Side-chain substitutions in a minibinder for ComE operon protein 2

The target is the CMP/dCMP-type deaminase domain of Bacillus subtilis ComE operon protein 2: SWNQYFMAQSHLLALRSTCPRLSVGATIVRDKRMIAGGYNGSIAGGVHCADEGCLMIDDHCARTIHAEMNAILQCSKFGVPTDGAEIYVTHYPCIQCCKSIIQAGIKTVYYAEDYKTHPYAQELFEQA

The starting design is an 82-residue minibinder: GIRVERVGRKYASDEERRRLRRLLRRVQRARGRRESREVVNDYMIEPLRLILKFLERMEDEENVRILKGAVRGLIEWYERNR

Folding the sequences together gives this model.
């Protein structure tokens, strides 16, 4: 199915992740076409966790940007609208990514696995 | 509202998904330890084979055929460069 197809593409992107803690991939889709993709990694030109280790702040690596955010920002950087799009992410989004997904106007979120899924993130999607 | 849906297990069992997660973590740990290119390349083969297995269970459509071909090509490259 289309859902399995785009989720597979997200898993391929996850292979590019530079985070030793968790590999996450995300694709943004409009009209059955992938318009953006991302994986969790450091900013462009920055230091990767795989190269110098994680910079841990409150049990989170501060070096990396989440796959979902990188995909949304790719759209922003290249002027591609995200309103009405779908996102396929390998793991349930964290609270901050949920907020970003909502504000980007994304209408549907597909995920494959739970990972520290927070009840407030679920509430945010329901309220939107 | 925003629709949130778990993509089903239609093409991958729970065990297969757990194995893929473990394989991806192995690659990331090898990169974090700065293992040789050959070791990291070797570790890429199994997760790609598992992804190909999932794709082979999908309906035979042009987009799926293209993706399967690309994944096969990656596997061959990694096999030659490990």
């Amino acid at each position: 199915s289309w859902n399995q197809y785009f989720m597979a593409q997200s898993h391929l992107l996850a292979l590019r992740s530079t985070c030793p803690r968790l590999s996450v991939g995300a694709t943004i889709v409009r009209d059955k076409r992938m318009i953006a993709g991302g994986y969790n990694g450091s900013i462009a030109g920055g230091v990767h966790c795989a190269d110098e280790g994680c910079l841990m702040i409150d049990d989170h690596c501060a070096r990396t940007i989440h796959a979902e955010m990188n995909a949304i920002l790719q759209c922003s950087k290249f002027g591609v609208p995200t309103d009405g799009a779908e996102i396929y992410v390998t793991h349930y989004p964290c609270i901050q990514c949920c907020k970003s997904i909502i504000q980007a106007g994304i209408k549907t979120v597909y995920y494959a696995e739970d990972y520290k899924t927070h009840p407030y993130a679920q509430e945010l999607f329901e309220q939107a | 509202g925003i629709r949130v849906e778990r993509v089903g297990r239609k093409y991958a069992s729970d065990e297969e998904r757990r194995r893929l997660r473990r394989l991806l973590r192995r690659v990331q740990r090898a990169r974090g330890r700065r293992e040789s290119r050959e070791v990291v390349n070797d570790y890429m083969i199994e997760p790609l084979r598992l992804i190909l297995k999932f794709l082979e269970r999908m309906e035979d459509e042009e987009n799926v055929r293209i993706l399967k071909g690309a994944v096969r090509g990656l596997i061959e490259w990694y096999e030659r460069n490990r």

The site combines an exposed strand with a helical face and neighboring loops. The binder's short strand pairs through its backbone with target Lys107, Val109 and Tyr111. Its three helices cover the target helix bearing Tyr5, His11, Leu12 and Leu15, and the first extends to the loop around target Pro20.

All structures and binding outcomes described here come from computation, not from measurement. Each candidate is built on and compared with the template, the best design up to that point. Substitutions are always in the binder.

(1) With leucine in place of Met58, the candidate ranks slightly higher. Both side chains lie against target Gln4 and Tyr5 from the loop after the second helix, while binder Leu55 gains contact with target Ala8. The branched side chain may settle this region a little differently, although its own contacts show no clear advantage. Leu58 enters the template.

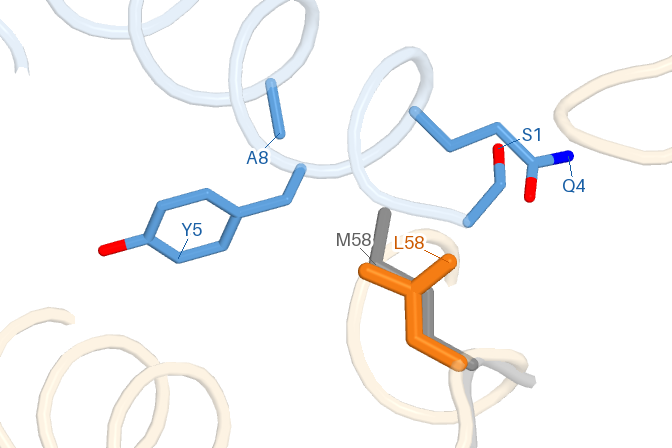
Leucine (new side chain, orange) in place of Met58 (old side chain, gray), with target Gln4, Tyr5 and Ala8 in blue. These views use one predicted model apiece and draw its polar contacts as dashes; the text counts only contacts that most of the models share.

(2) Alanine in place of Gly32 leaves predicted affinity essentially unchanged. Glycine, in the first helix, only grazes target Ala50, whereas the added methyl group rests against it. Contacts shift elsewhere, including loss of the salt bridge from binder Arg6 to target Asp114. The small new contact brings no net benefit, and glycine stays.

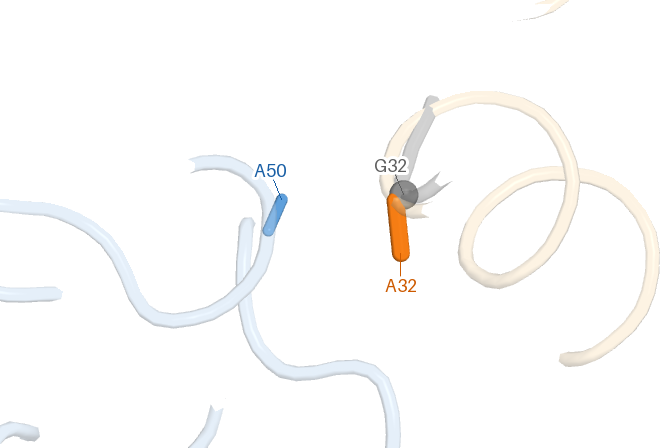
Alanine in place of Gly32, beside target Ala50.

(3) Serine in place of Ile66 is computed to be neutral. Neither residue keeps a steady contact with the target from this position in the third helix, which probably explains why a large hydrophobic side chain can give way to a small polar one. The template is unaltered.

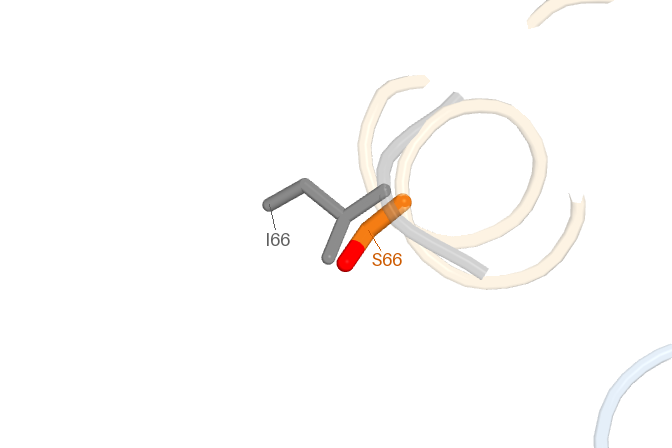
Serine in place of Ile66, with no target residue near enough to show.

(4) The candidate with tyrosine in place of Leu48 ranks level with the template. From the second helix, leucine touches target Leu15, and the larger ring also reaches target Leu12. Binder Met44, however, loses contact with target Leu15, so the ring may mostly redistribute the cover over this hydrophobic patch. Leu48 is retained.

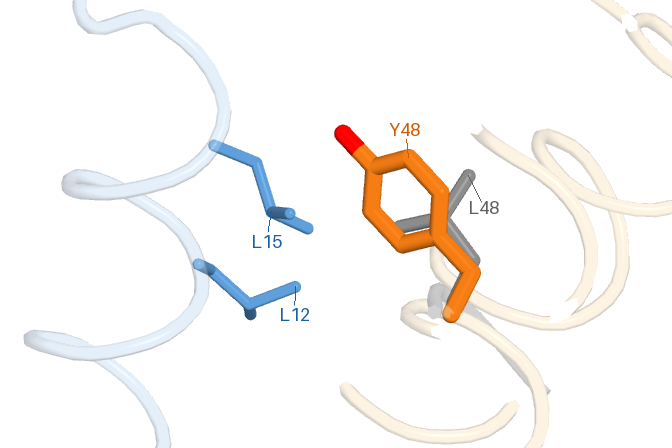
Tyrosine in place of Leu48, with target Leu12 and Leu15.

(5) Leucine in place of Ile51 makes no appreciable difference to predicted binding. In the template this second-helix residue meets target His11 and Leu12, and leucine adds target Leu15. The isomers have the same size and similar hydrophobicity, and the surface appears to accept either branching pattern. The substitution is not carried forward.

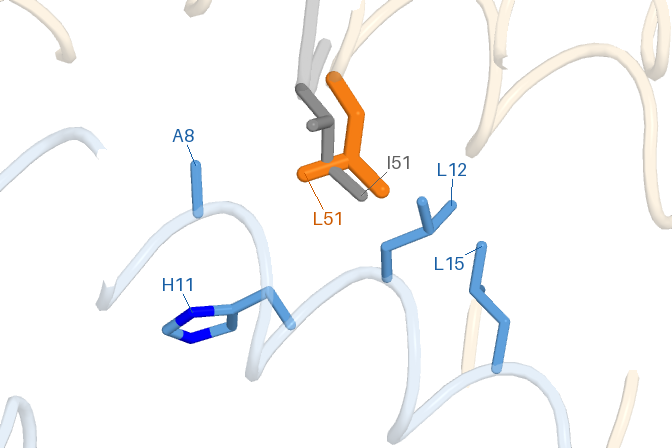
Leucine in place of Ile51, among target Ala8, His11, Leu12 and Leu15.

(6) With leucine in place of Arg17, predicted affinity rises sharply. Arginine, in the first helix, scarcely reaches target Ala112 and Glu113 despite the glutamate's opposite charge, while leucine sits against both. A compact nonpolar group plausibly fits the alanine methyl and the glutamate's methylenes better than a long, flexible cation does. Binder Tyr11 also gains contact with target His11 and a hydrogen bond to the backbone of target Ala8. Leu17 joins the template.

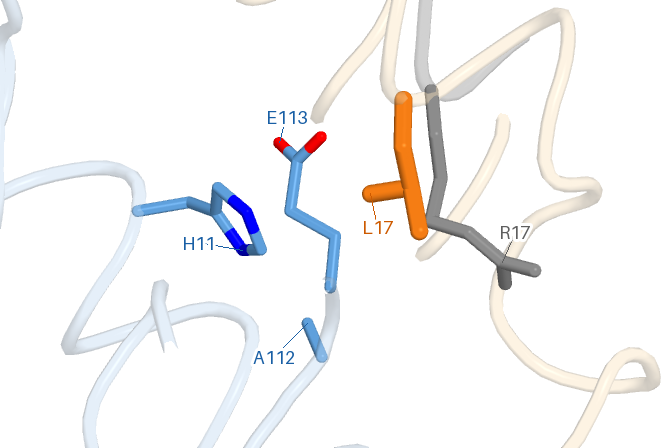
Leucine in place of Arg17, with target His11, Ala112 and Glu113.

(7) The candidate carrying threonine in place of Leu67 is predicted to bind better. Leucine, in the third helix, makes nonpolar contact with target Tyr5 and Leu12. Threonine instead forms hydrogen bonds with target Tyr5 and Gln9, which suggests that this edge of the hydrophobic patch suits a small polar partner. Binder Ile51 also gains contact with target Leu15. Thr67 is carried forward.

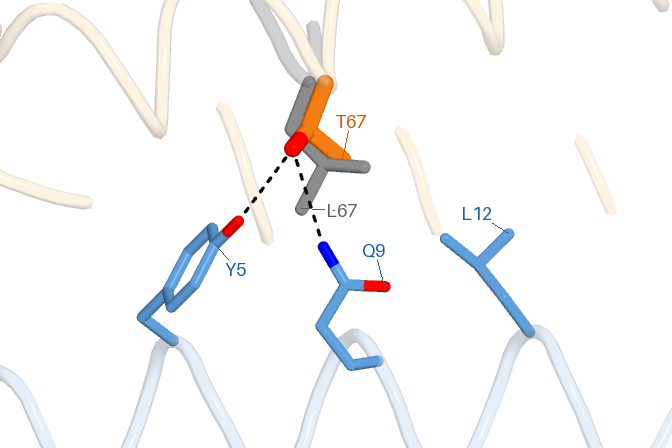
Threonine in place of Leu67, with target Tyr5, Gln9 and Leu12.

(8) Arginine in place of Ala30 leaves the ranking much as it was. Neither side chain engages the target consistently from this first-helix position, so the added charge apparently finds no partner. New backbone hydrogen bonds at the binder's amino terminus bring no overall gain, and the template keeps alanine.

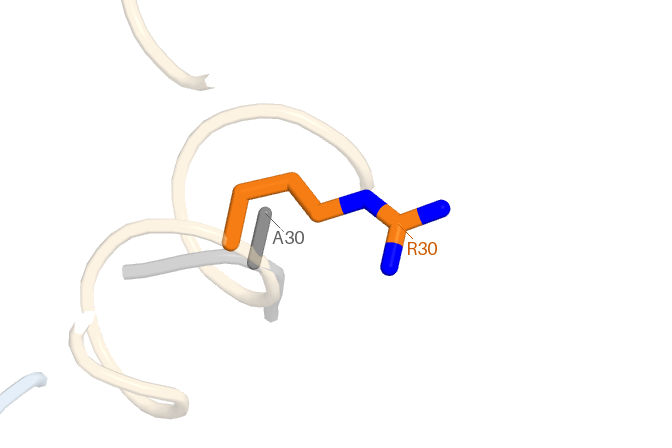
Arginine in place of Ala30, with no target residue close enough to draw.

(9) Leucine in place of Val7 is computed to be unfavorable. Just beyond the binder's strand, valine nestles against target Gln4 and Met7. Leucine preserves the backbone hydrogen bond with target Tyr111 and the contact with Met7, but exchanges target Gln4 for Asn3 and Tyr110. Nearby, binder Val4 loses target Tyr92, so the longer side chain may disturb how the strand is seated. Valine remains.

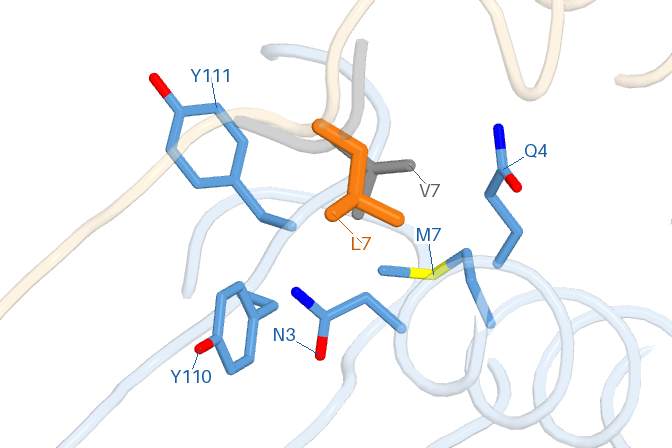
Leucine in place of Val7, with target Asn3, Gln4, Met7, Tyr110 and Tyr111.

(10) With tyrosine in place of Gln28, predicted affinity falls steeply. Glutamine, in the first helix, lies along target Cys19 and Pro20 and hydrogen-bonds to the backbone of target Ser17. Tyrosine keeps the former contacts and reaches target Ala50, but the hydrogen bond disappears, as does the salt bridge from binder Arg21 to target Glu113. The bulky ring probably cannot fit this loop as the slender amide does. The template retains Gln28.

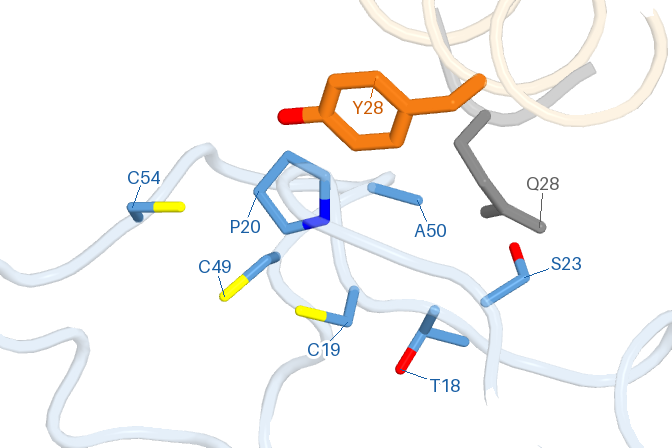
Tyrosine in place of Gln28, near target Cys19, Pro20 and Ala50.

(11) Isoleucine in place of Val4 has little effect on predicted affinity. Either strand residue contacts target Tyr92, Val109, Tyr111 and Phe125. Both are beta-branched, a shape well suited to strands, and this largely aromatic pocket seems to accommodate the extra carbon without rewarding it. Val4 is kept.

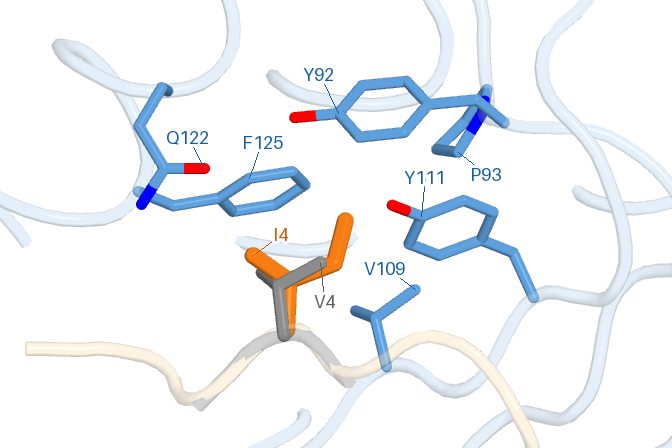
Isoleucine in place of Val4, among target Tyr92, Val109, Tyr111 and Phe125.

(12) The candidate with phenylalanine in place of Val7 ranks far lower. The ring retains valine's contacts with target Gln4 and Met7 and adds target Asn3 and Tyr110, and the backbone bond to target Tyr111 survives. Elsewhere, binder Ile2 leaves target Ile102, and binder Thr67 loses its hydrogen bond to target Tyr5. Taken with the leucine result, this suggests that extra bulk here displaces other parts of the interface. The substitution is discarded.

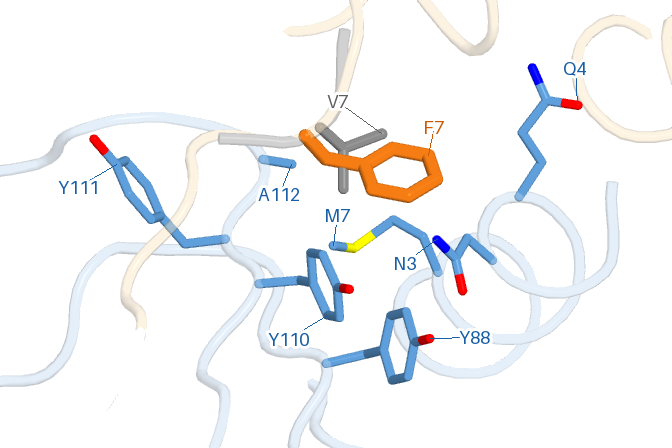
Phenylalanine in place of Val7, with target Asn3, Gln4, Met7 and Tyr110.

(13) Alanine in place of Ile2 gives a candidate predicted to bind worse. Just before the strand, isoleucine spans target Ile102, Lys107, Phe125 and Ala128, of which alanine reaches only Phe125. A methyl group most likely leaves this mainly hydrophobic hollow underfilled. Ile2 stays in the template.

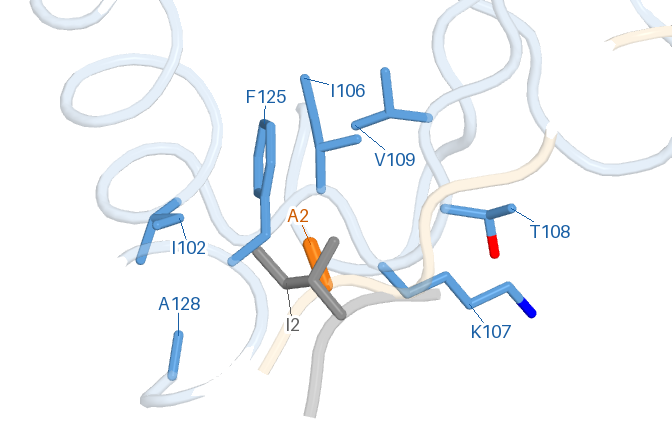
Alanine in place of Ile2, with target Ile102, Lys107, Phe125 and Ala128.

(14) Histidine in place of Gln28 is computed to be unfavorable. The side chain's hydrogen bond moves from the backbone of target Ser17 to that of Thr18, and the ring touches target Thr18 and Ala50 as well as Cys19 and Pro20. Its smaller size and replacement bond may explain why it costs less than tyrosine, but neither ring seems to match the amide's geometry. Glutamine is again retained.

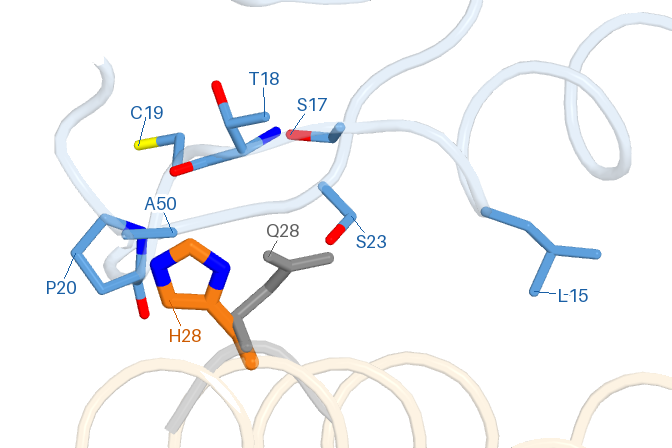
Histidine in place of Gln28, beside target Ser17, Thr18, Cys19, Pro20 and Ala50.

(15) With methionine in place of Leu58, restoring the starting residue, the candidate ranks higher. Both side chains meet target Gln4 and Tyr5, and nothing is gained elsewhere, so the contacts do not explain the result. Since leucine's slight advantage in the first candidate, the template has acquired Leu17 and Thr67. The latter also engages target Tyr5 and could have altered the preference, although no candidate isolates that effect. Met58 returns to the template.

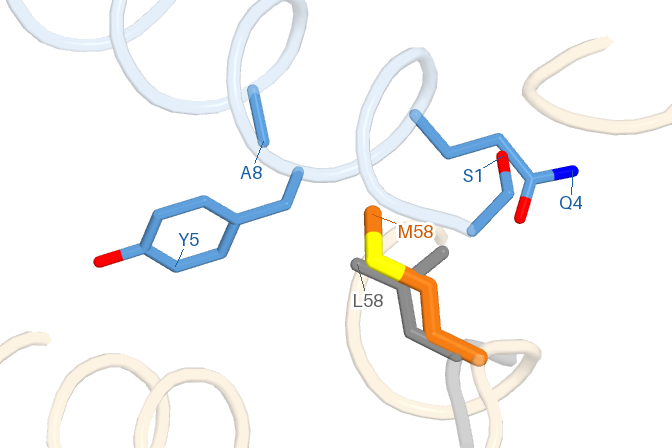
Methionine in place of Leu58, with target Gln4, Tyr5 and Ala8.

(16) Valine in place of Gly32 is computed to be neutral. Where glycine only brushes target Ala50, valine contacts both it and target Pro20, and binder Arg31 gains a salt bridge to target Asp51. As with alanine, added contact at this position seems to count for little. Glycine remains.

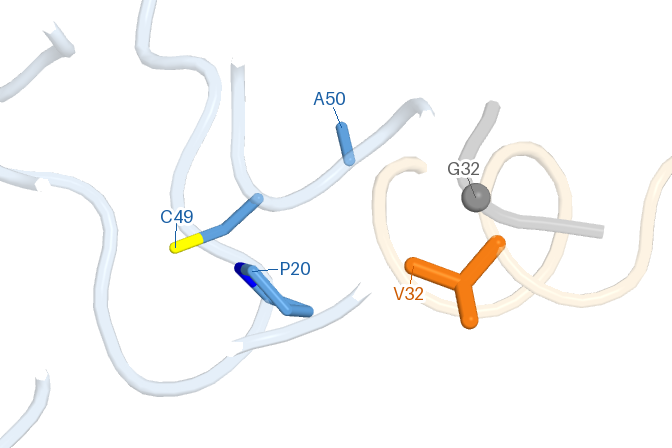
Valine in place of Gly32, near target Pro20, Cys49 and Ala50.

(17) With arginine in place of Glu5, predicted affinity holds steady. Both strand residues lie against target Tyr110 and form backbone hydrogen bonds with target Val109 and Tyr111. These interactions do not require a particular charge, which probably accounts for the tolerance of its reversal. The template keeps Glu5.

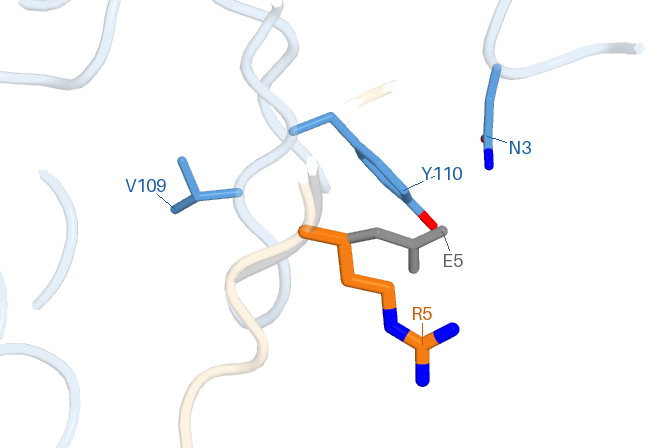
Arginine in place of Glu5, with target Asn3, Val109 and Tyr110.

(18) The candidate with tyrosine in place of Gly8 is predicted to bind far worse. Glycine, in the loop after the strand, skims target Tyr111 and Ala112, whereas tyrosine makes no lasting contact. Binder Ile51 also loses target Leu15, but these changes hardly explain so large a fall. The loop may need a backbone conformation, or a close approach, that glycine allows. Gly8 is retained.

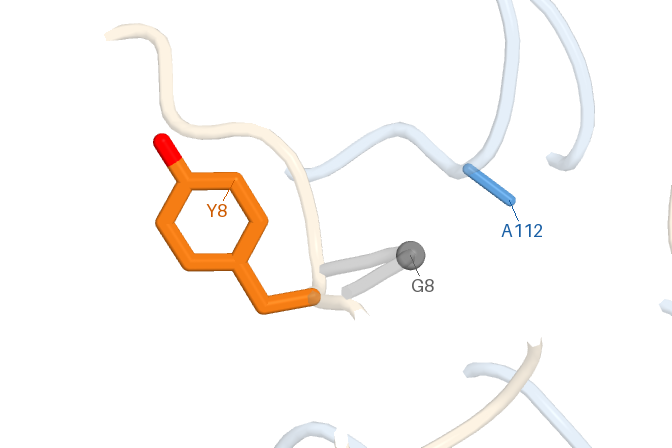
Tyrosine in place of Gly8, near target Ala112.

The best design overall is candidate 15, which ranks far higher than the starting design and has a confidently predicted interface. It differs from the start only by leucine in place of Arg17 and threonine in place of Leu67.

Its sequence is: GIRVERVGRKYASDEELRRLRRLLRRVQRARGRRESREVVNDYMIEPLRLILKFLERMEDEENVRITKGAVRGLIEWYERNR

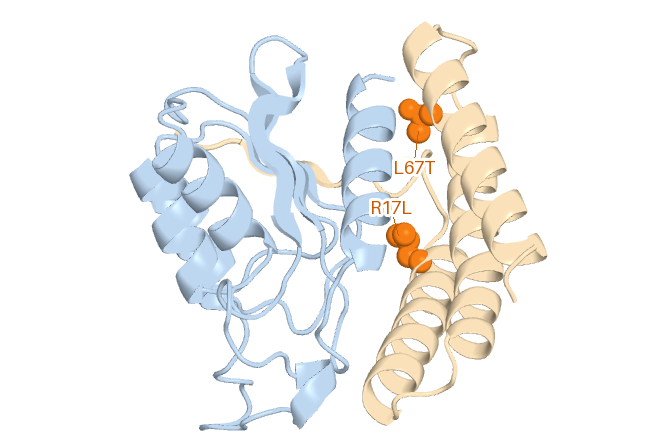
The final complex, with the target in pale blue, the binder in pale orange and the changed binder side chains, Leu17 and Thr67, as orange spheres.

The predictions favor a binder that pairs its backbone with the target strand from Lys107 to Tyr111 and supports that pairing with well-sized hydrophobic side chains. Binder position 2 needs more bulk than alanine offers, with isoleucine reaching target Ile102 and Phe125. Binder position 4 accepts valine or isoleucine, position 7 prefers valine to the larger residues tried, and position 8 favors glycine over tyrosine.

Across the helical face, binder Met44, Pro47, Leu48, Ile51 and Val71 provide nonpolar cover for target Leu12 and Leu15, with some latitude at positions 48 and 51. Around that patch, the predictions favor leucine at binder position 17 against target Ala112 and Glu113, glutamine at 28 bonding to the backbone of target Ser17, and threonine at 67 bonding to target Tyr5 and Gln9. In this setting, methionine is preferred at 58.

The substitutions to avoid, on these predictions, are those that add bulk at binder positions 7 or 8, put a ring at 28 or truncate Ile2. Those tried at positions 5, 30, 32 and 66 offer little. Added contact alone is a poor guide here, since several larger side chains touch more of the target and still rank lower.